Scientist: An aspartate on an acidic helix meets both antibody chains at this site on trafficking protein particle complex subunit 2-like protein, from Panagrolaimidae.

The target sequence is: MLLCISILAADQPPLYFRCIPCDASRENDLRLFVYSSLDVFDEKATSSRPDQELFLGSLFLNNKFKSYGYLTNTQIKFLAVIDATNPTLKEQDLRALFKKVHQGYSAAICNPFYELGTPIQSRALNALVDNRVD

The starting Fv is: VH: EVQLVQSGAEVKKPGSSVKVSCKASGGNFSRSEFSWVRQAPGQGLEWMGGIIISTGTANYAQKFQGRVTITADESTSTAYMELSSLRSEDTAVYYCARSPTSYSTLLDSWGQGTLVTVSS VL: NFMLTQPHSVSESPGKTVTISCTRSSGDIELYLVYWYQQRPGSAPTTVIYRNDLRPSGVPDRFSGSIDSSSNSASLTISGLKTEDEADYYCQSYDYLLHMYVFGGGTKLTVL

Here is the predicted structure of the unmutated complex.
């Protein structure tokens, strides 16, 4: 089960952080877990990967949460956190999700009213994350 | 590998300032964070503050807020720490330490340390 | 904000096993990362454990790290203790709210 999505371009704060509505009670713990997962991110990003794949695979796991990473060619970091106790999402679902989030991100930053480096406010991206629209 | 070379030992009088340099070689300076950590004689490690190079953002421990200034020069790959209004209690070895990215919280490389002695 | 508490000193004989604790005062330790540093006299610290339980290249496998959620603590374990392991050991974590590195008070390991 997907618990949250986060998008980071540089240091704090994240450009985007959204808990799935049914898990908003865990928001603080999820934010902390995202930061811990970022520690792993550069190691995964510098590992040899075939065909310059943007999906990094799993980053960090504890008893509650498991994170996955995705890195764009422009060095934008996407993280997804799933429930480690009830893993309903397959790896291919996460790959498809990240591609859709990447498209939503690109649409949001190309808006002429968007100020670069500020938090992303996008109803389309929120709907994608909340409903996991394919 | 990353190497951090610090400026030499200094003897200072109370009330003066000291500026310690830390030159990095290897790694990616612009993606790194640099921290300053001091150790008084016989004491533990004490984090003073750090700078995220990519954003220029500096953060300071509350104890040093207002007395410490941390800066960097990307063109020379050098981080600096300046401590003002020196007291005898500031006698310590001052280390620079690097985190490989702005998101890492590992201090994976340490300078050799700079002894600052504050005496009248 | 939180503190990391270590014993001031531990001692053990060569060939034996020692465990150094690092107790987090608040927040669930399993949500954070813990790092361990060794400092020999007159030298800068060096990393012996990163991200809770991983060893950098060159660190002997007799060094291990662990997390215990029930005691809210991290541990550094050194087995097959050698006289060259006599040093100060520091745990470290990060405070994401205050954007600061937090060190434990340090533990002096004596090898008798």
């Amino acid at each position: 089960m997907l618990l949250c999505i986060s998008i980071l371009a540089a240091d704090q704060p994240p450009l985007y952080f959204r808990c799935i509505p049914c898990d908003a009670s865990r928001e603080n713990d999820l934010r902390l877990f995202v930061y811990s997962s970022l520690d792993v991110f550069d190691e995964k990003a510098t590992s040899s990967r075939p065909d310059q794949e943007l999906f990094l695979g799993s980053l960090f796991l504890n008893n509650k949460f498991k994170s996955y990473g995705y890195l764009t060619n422009t060095q934008i970091k996407f993280l997804a956190v799933i429930d480690a106790t009830n893993p309903t999402l397959k790896e291919q679902d996460l790959r498809a999700l990240f591609k859709k989030v990447h498209q939503g991100y690109s649409a949001a930053i190309c808006n002429p009213f968007y100020e670069l480096g500020t938090p992303i406010q996008s109803r389309a991206l929120n709907a994608l994350v909340d409903n996991r629209v394919d | 590998e990353v190497q951090l070379v610090q400026s030499g030992a200094e003897v200072k009088k109370p009330g003066s300032s000291v500026k310690v340099s830390c030159k990095a070689s290897g790694g990616n300076f612009s993606r790194s964070e640099f921290s300053w950590v001091r150790q008084a004689p016989g004491q533990g490690l004490e984090w003073m503050g750090g700078i995220i190079i990519s954003t220029g953002t500096a953060n300071y421990a509350q104890k040093f807020q207002g007395r410490v200034t941390i800066t960097a020069d990307e063109s020379t790959s050098t981080a600096y720490m300046e401590l003002s209004s020196l007291r005898s209690e500031d006698t310590a070895v001052y280390y620079c330490a690097r985190s490989p990215t702005s998101y890492s919280t590992l201090l994976d490389s340490w300078g050799q340390g700079t002894l600052v002695t504050v005496s009248s | 904000n939180f503190m990391l508490t270590q014993p001031h000193s531990v001692s053990e004989s060569p060939g034996k096993t020692v465990t150094i604790s690092c107790t987090r005062s608040s927040g669930d330790i399993e949500l954070y990362l813990v790092y361990w540093y060794q400092q020999r006299p007159g030298s800068a610290p060096t990393t012996v454990i990163y991200r809770n339980d991983l060893r950098p290249s060159g660190v002997p496998d007799r060094f291990s790290g662990s997390i215990d959620s029930s005691s809210n603590s991290a541990s550094l374990t050194i087995s097959g203790l050698k006289t060259e392991d006599e040093a100060d050991y520091y745990c470290q974590s990060y405070d994401y709210l205050l954007h600061m590195y937090v060190f434990g008070g340090g533990t002096k390991l004596t090898v008798l």

How do we read the comparisons?

Colleague: All structures and effects here come from computational prediction, not measurement. That aspartate is Asp39. Target residues have no prefix, while H: and L: mark the binder's heavy and light chains, each numbered sequentially. Every design is built on and compared with the best so far, the incumbent.

Scientist: What do H:Thr55Val in CDR-H2 and L:Tyr35Glu in CDR-L1 do together?

Colleague: They are predicted to impair binding severely. H:Thr55 only grazes Asp11, whereas L:Tyr35 hydrogen-bonds to Asp39. The variant cannot be placed reliably. Repulsion between the glutamate and Asp39 is plausible, but neither substitution is tested alone.

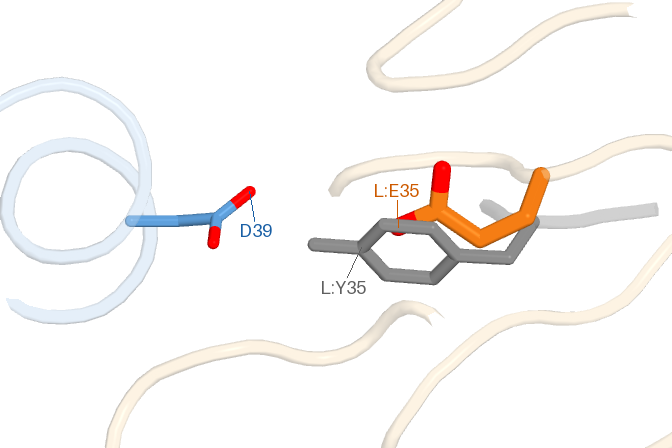
L:Tyr35Glu beside Asp39, with the old side chain gray, the new one orange and the target blue. Dashes in these pictures mark polar contacts in a single prediction; the text goes by what most predictions agree on, which may be fewer bonds.

Scientist: And H:Ser102Tyr, in CDR-H3?

Colleague: That design is expected to be a weaker binder. The serine rests against Asp11 and hydrogen-bonds to it. A rigid ring may fit poorly there, though the new contacts are uncertain.

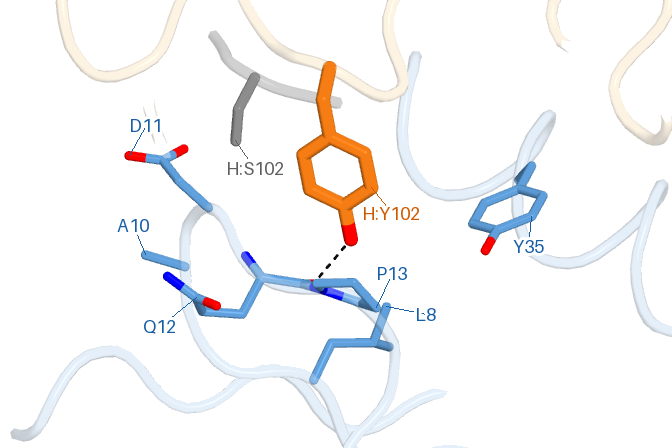
H:Ser102Tyr with Asp11 and neighbors including Ala10 and Gln12.

Scientist: What about H:Ile52Val in CDR-H2 with L:Tyr32Asn in CDR-L1?

Colleague: The pair is predicted to impair binding, so the start remains the incumbent. H:Ile52 has no lasting target contact, while L:Tyr32 lies against Leu32. Losing that nonpolar contact could matter, but with two changes and no dependable pose, the cause stays open.

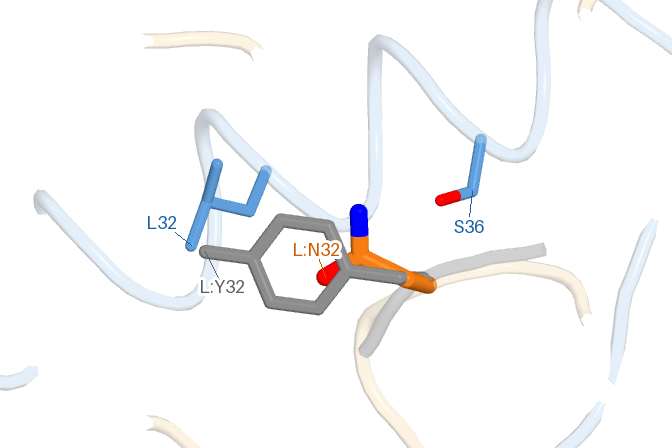
L:Tyr32Asn near Leu32 and Ser36.

Scientist: How does L:Glu30Gly fare in CDR-L1?

Colleague: It is expected to be a much stronger binder and becomes the incumbent. The glutamate's hydrogen bond to Asn63 goes, the backbone bond to Asn62 stays, and neighboring L:Leu31 gains contact with Phe33. Glycine's flexibility may let the loop settle that leucine more fully into its hydrophobic patch.

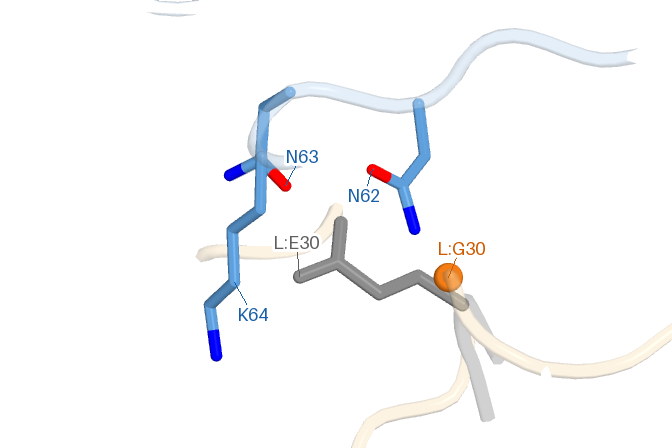
L:Glu30Gly beside Asn62, Asn63 and Lys64.

Scientist: What happens to that neighbor with L:Leu31Tyr?

Colleague: Binding is predicted to be greatly impaired. Leucine nestles among Asp29, Leu32, Phe33 and Phe65, with a backbone hydrogen bond to Ser36. Tyrosine loses Leu32 but keeps the rest, and elsewhere H:Tyr103 gains a bond to the Gln12 backbone. The longer, flat side chain probably matches the patch less well than branched leucine.

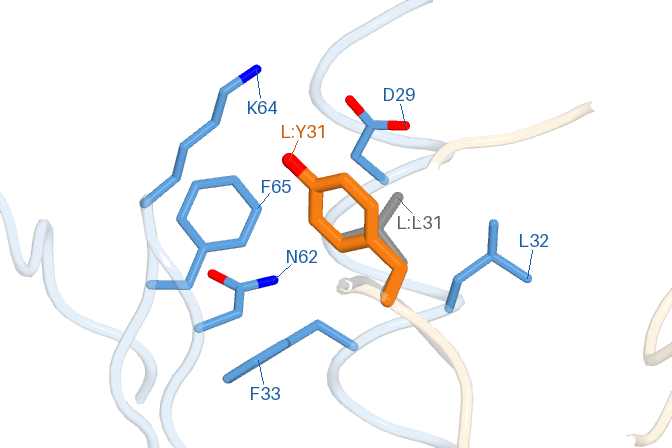
L:Leu31Tyr among Asp29, Leu32, Phe33 and Phe65.

Scientist: And L:Met100Ile, in CDR-L3?

Colleague: Predicted binding is essentially unchanged, and the incumbent stays. Neither side chain makes steady contact with the target.

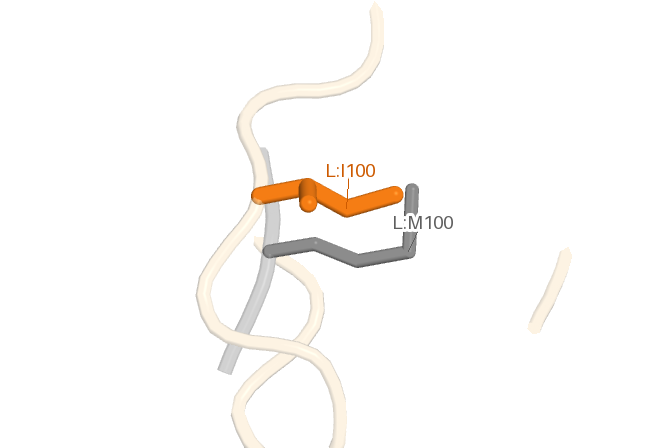
L:Met100Ile, with no target residue near enough to draw.

Scientist: What does L:Leu31Trp do?

Colleague: It is expected to give a far weaker binder. Leucine's close fit gives way to a complex with no trustworthy arrangement. Together with the tyrosine result, this suggests the patch has little room for large aromatics.

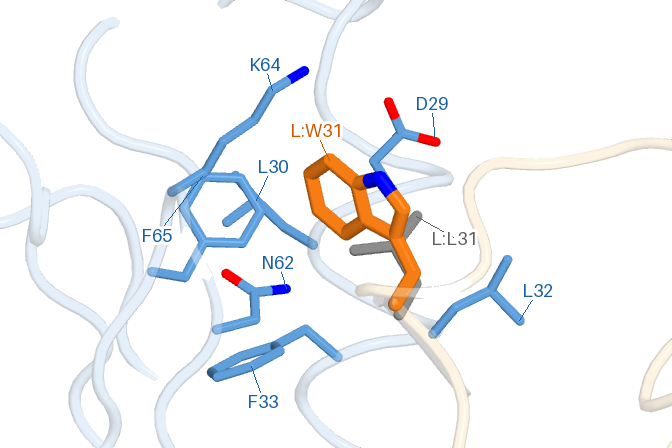
L:Leu31Trp with Asp29, Leu32, Phe33 and Phe65 around it.

Scientist: How about L:Asp28Trp, also in CDR-L1?

Colleague: Binding is expected to stay about level, so aspartate remains. Its salt bridge to Lys64 is exchanged for tryptophan lying along Asn62, Asn63 and Lys64. The added surface contact may offset the lost charge pair.

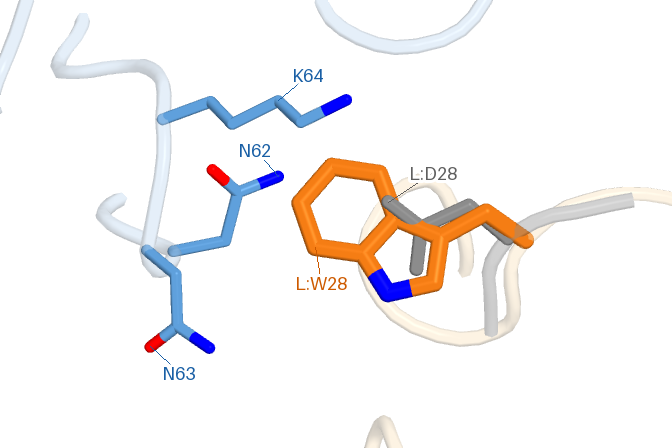
L:Asp28Trp alongside Asn62, Asn63 and Lys64.

Scientist: What comes of L:Tyr96Phe in CDR-L3?

Colleague: It is predicted to impair binding. Both rings sit against Leu32 and the target's Tyr35, so these contacts don't explain the difference. Only the hydroxyl is removed, which suggests that its polarity is useful here.

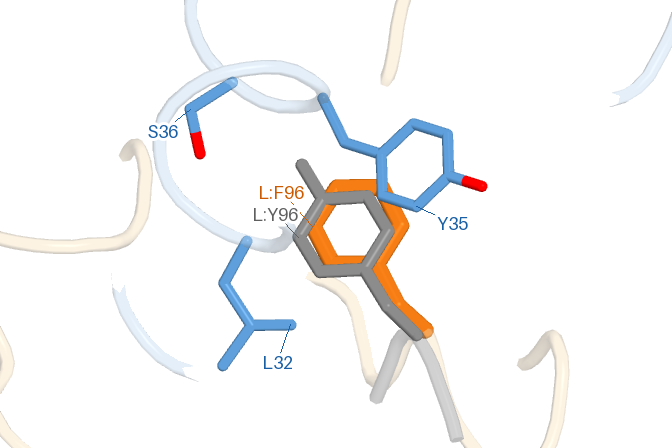
L:Tyr96Phe near the target's Leu32, Tyr35 and Ser36.

Scientist: And H:Glu33Ser in CDR-H1 together with H:Tyr103Asn in CDR-H3?

Colleague: This design is expected to be a stronger binder, and both substitutions carry forward. Neither residue at H:33 holds a target contact. H:Tyr103 touches Ala10, Leu38 and Lys77 and bonds to the Ala10 backbone. Asparagine keeps Leu38 and instead meets Asp42, with a hydrogen bond. That bond may help, as may removing a negative charge from a binder facing an acidic site, but their shares cannot be separated.

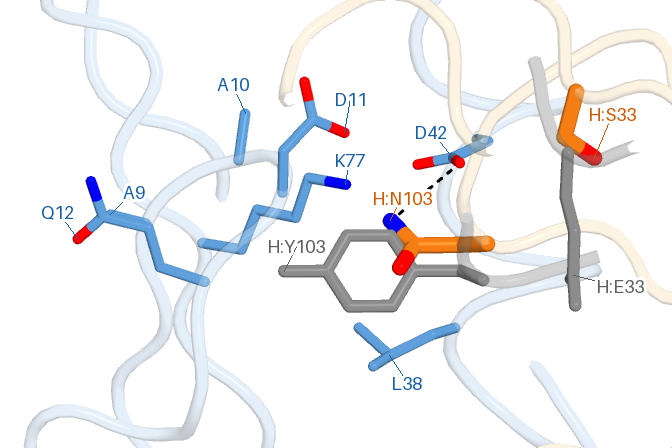
H:Tyr103Asn and H:Glu33Ser, with target residues including Ala10, Leu38, Asp42 and Lys77.

Scientist: What about L:Leu54Lys, in CDR-L2?

Colleague: It makes little difference to predicted binding and is not kept. Leucine has no persistent contact with the target, and lysine finds none either.

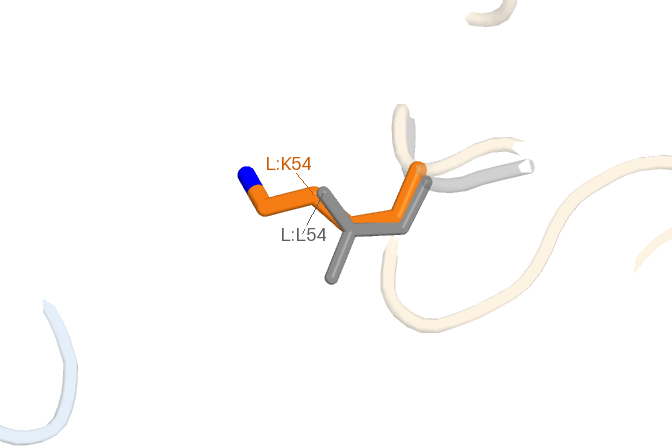
L:Leu54Lys, with no target residue within drawing distance.

Scientist: How does H:Thr105Lys in CDR-H3 compare?

Colleague: It is predicted to improve binding and joins the incumbent. Both residues bond to Asp39 through their backbone, and L:Tyr96 loses a hydrogen bond to Ser36, so the contacts don't account for the gain. Longer-range attraction to the acidic helix is a reasonable inference, although the lysine forms no salt bridge.

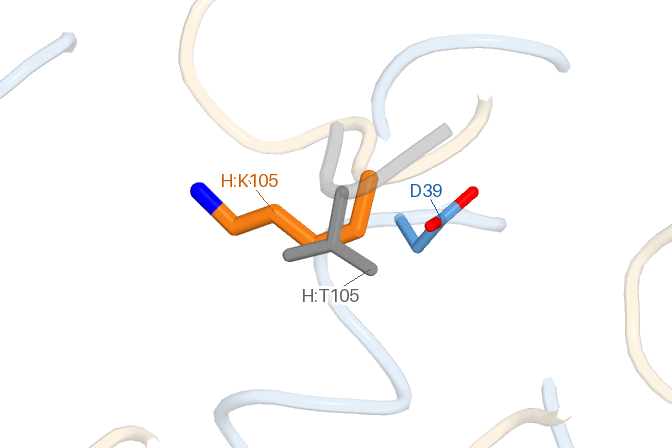
H:Thr105Lys beside Asp39.

Scientist: What does L:Tyr32Asn do alone on this incumbent?

Colleague: Expected binding is about the same, and tyrosine stays. Contact with Leu32 gives way to a light brush with Ser36 and Phe60. Elsewhere, L:Ser69 gains a hydrogen bond to Asn63 and L:Arg51 loses its salt bridge to Asp39. The ring seems dispensable here, but the background has changed, so this doesn't pin the earlier paired result on H:Ile52Val.

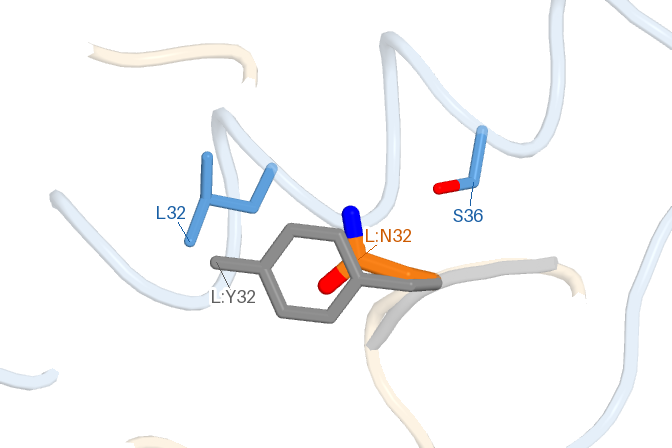
L:Tyr32Asn with Leu32 and Ser36.

Scientist: And H:Lys105Glu?

Colleague: A much weaker binder is expected. Lysine's backbone bonds to Asp39, whereas the glutamate variant has no reliable placement. Repulsion from Asp39 would fit the order at this position: positive lysine, then neutral threonine, then negative glutamate.

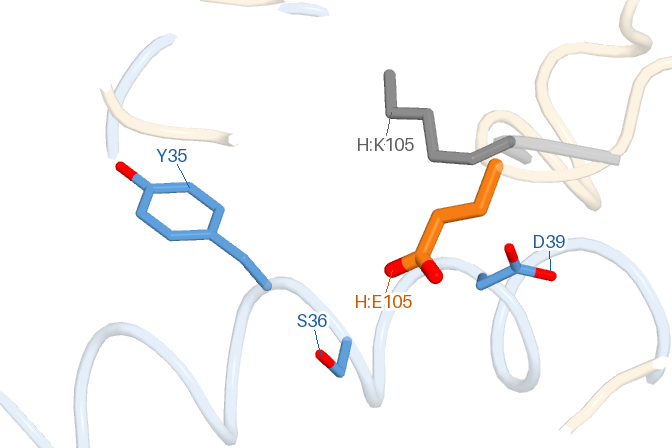
H:Lys105Glu laid onto the incumbent's pose, near the target's Tyr35, Ser36 and Asp39.

Scientist: What of H:Leu106Met in CDR-H3 with L:Tyr50His in the framework?

Colleague: Predicted binding hardly moves, and neither is adopted. Methionine skims Asp39 just as leucine does, while histidine loses tyrosine's faint touch on Glu43. Both positions appear peripheral.

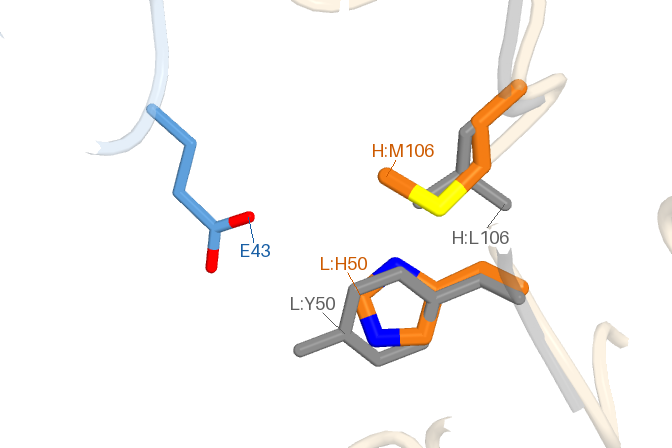
H:Leu106Met and L:Tyr50His, shown with Glu43.

Scientist: How does H:Ser102Arg turn out?

Colleague: It is expected to bind about as well as the incumbent, which stands. Serine's hydrogen bond to Asp11 becomes a salt bridge with close contact, but H:Ser54 loses its own bond to Asp11. These may cancel. Since arginine is tolerated, size alone is unlikely to explain the tyrosine result here.

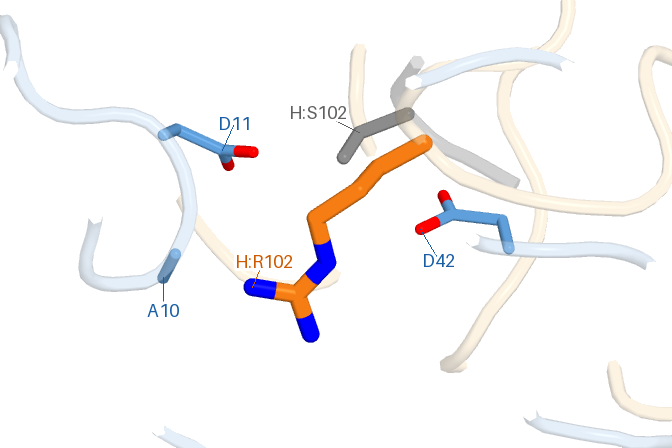
H:Ser102Arg near Ala10, Asp11 and Asp42.

Scientist: And H:Asn103Thr combined with H:Lys105Thr?

Colleague: Together they are predicted to impair binding. H:Thr103 keeps the Leu38 contact and the Asp42 hydrogen bond and adds a bond to the Leu38 backbone, but no longer nestles against Asp42. H:Thr105 supplements its backbone bond to Asp39 with a side-chain bond, while L:Arg51 loses its packing against Asp39. The extra hydrogen bonds apparently don't compensate. Losing lysine's charge fits the earlier comparisons, though H:Asn103Thr may contribute.

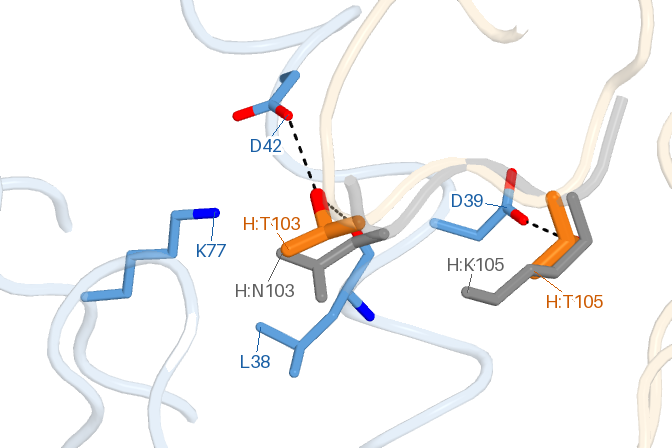
H:Asn103Thr and H:Lys105Thr with Leu38, Asp39, Asp42 and Lys77.

Scientist: Which design ranks highest overall?

Colleague: The one carrying L:Glu30Gly, H:Glu33Ser, H:Tyr103Asn and H:Thr105Lys. It is expected to be a much stronger binder than the start, and its interface is modelled with confidence.

Its sequence is: VH: EVQLVQSGAEVKKPGSSVKVSCKASGGNFSRSSFSWVRQAPGQGLEWMGGIIISTGTANYAQKFQGRVTITADESTSTAYMELSSLRSEDTAVYYCARSPTSNSKLLDSWGQGTLVTVSS VL: NFMLTQPHSVSESPGKTVTISCTRSSGDIGLYLVYWYQQRPGSAPTTVIYRNDLRPSGVPDRFSGSIDSSSNSASLTISGLKTEDEADYYCQSYDYLLHMYVFGGGTKLTVL

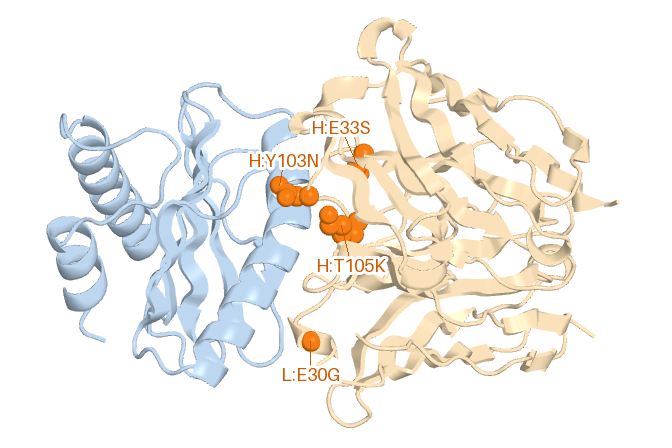
The final complex, with the target pale blue, the binder pale orange and side chains that differ from the start as orange spheres.

Scientist: So what does this target want from a binder?

Colleague: The predictions favor a snug hydrophobic fit beside polar partners for the acidic helix. On the light chain, that means leucine at L:31 against Leu32, Phe33 and Phe65, glycine at L:30, and tyrosine over phenylalanine at L:96. L:Leu33, L:Tyr35 and L:Arg51 surround Asp39, with the arginine also pairing with Glu43, though none of these three is varied alone.

On the heavy chain, they favor lysine at H:105 and asparagine at H:103, the latter judged only alongside serine at H:33. H:Thr101 joins that asparagine in bonding to Asp42, and either serine or arginine at H:102 suits Asp11.

They disfavor large aromatics at L:31, tyrosine at H:102, and acidic side chains near Asp39, clearly at H:105 and probably at L:35.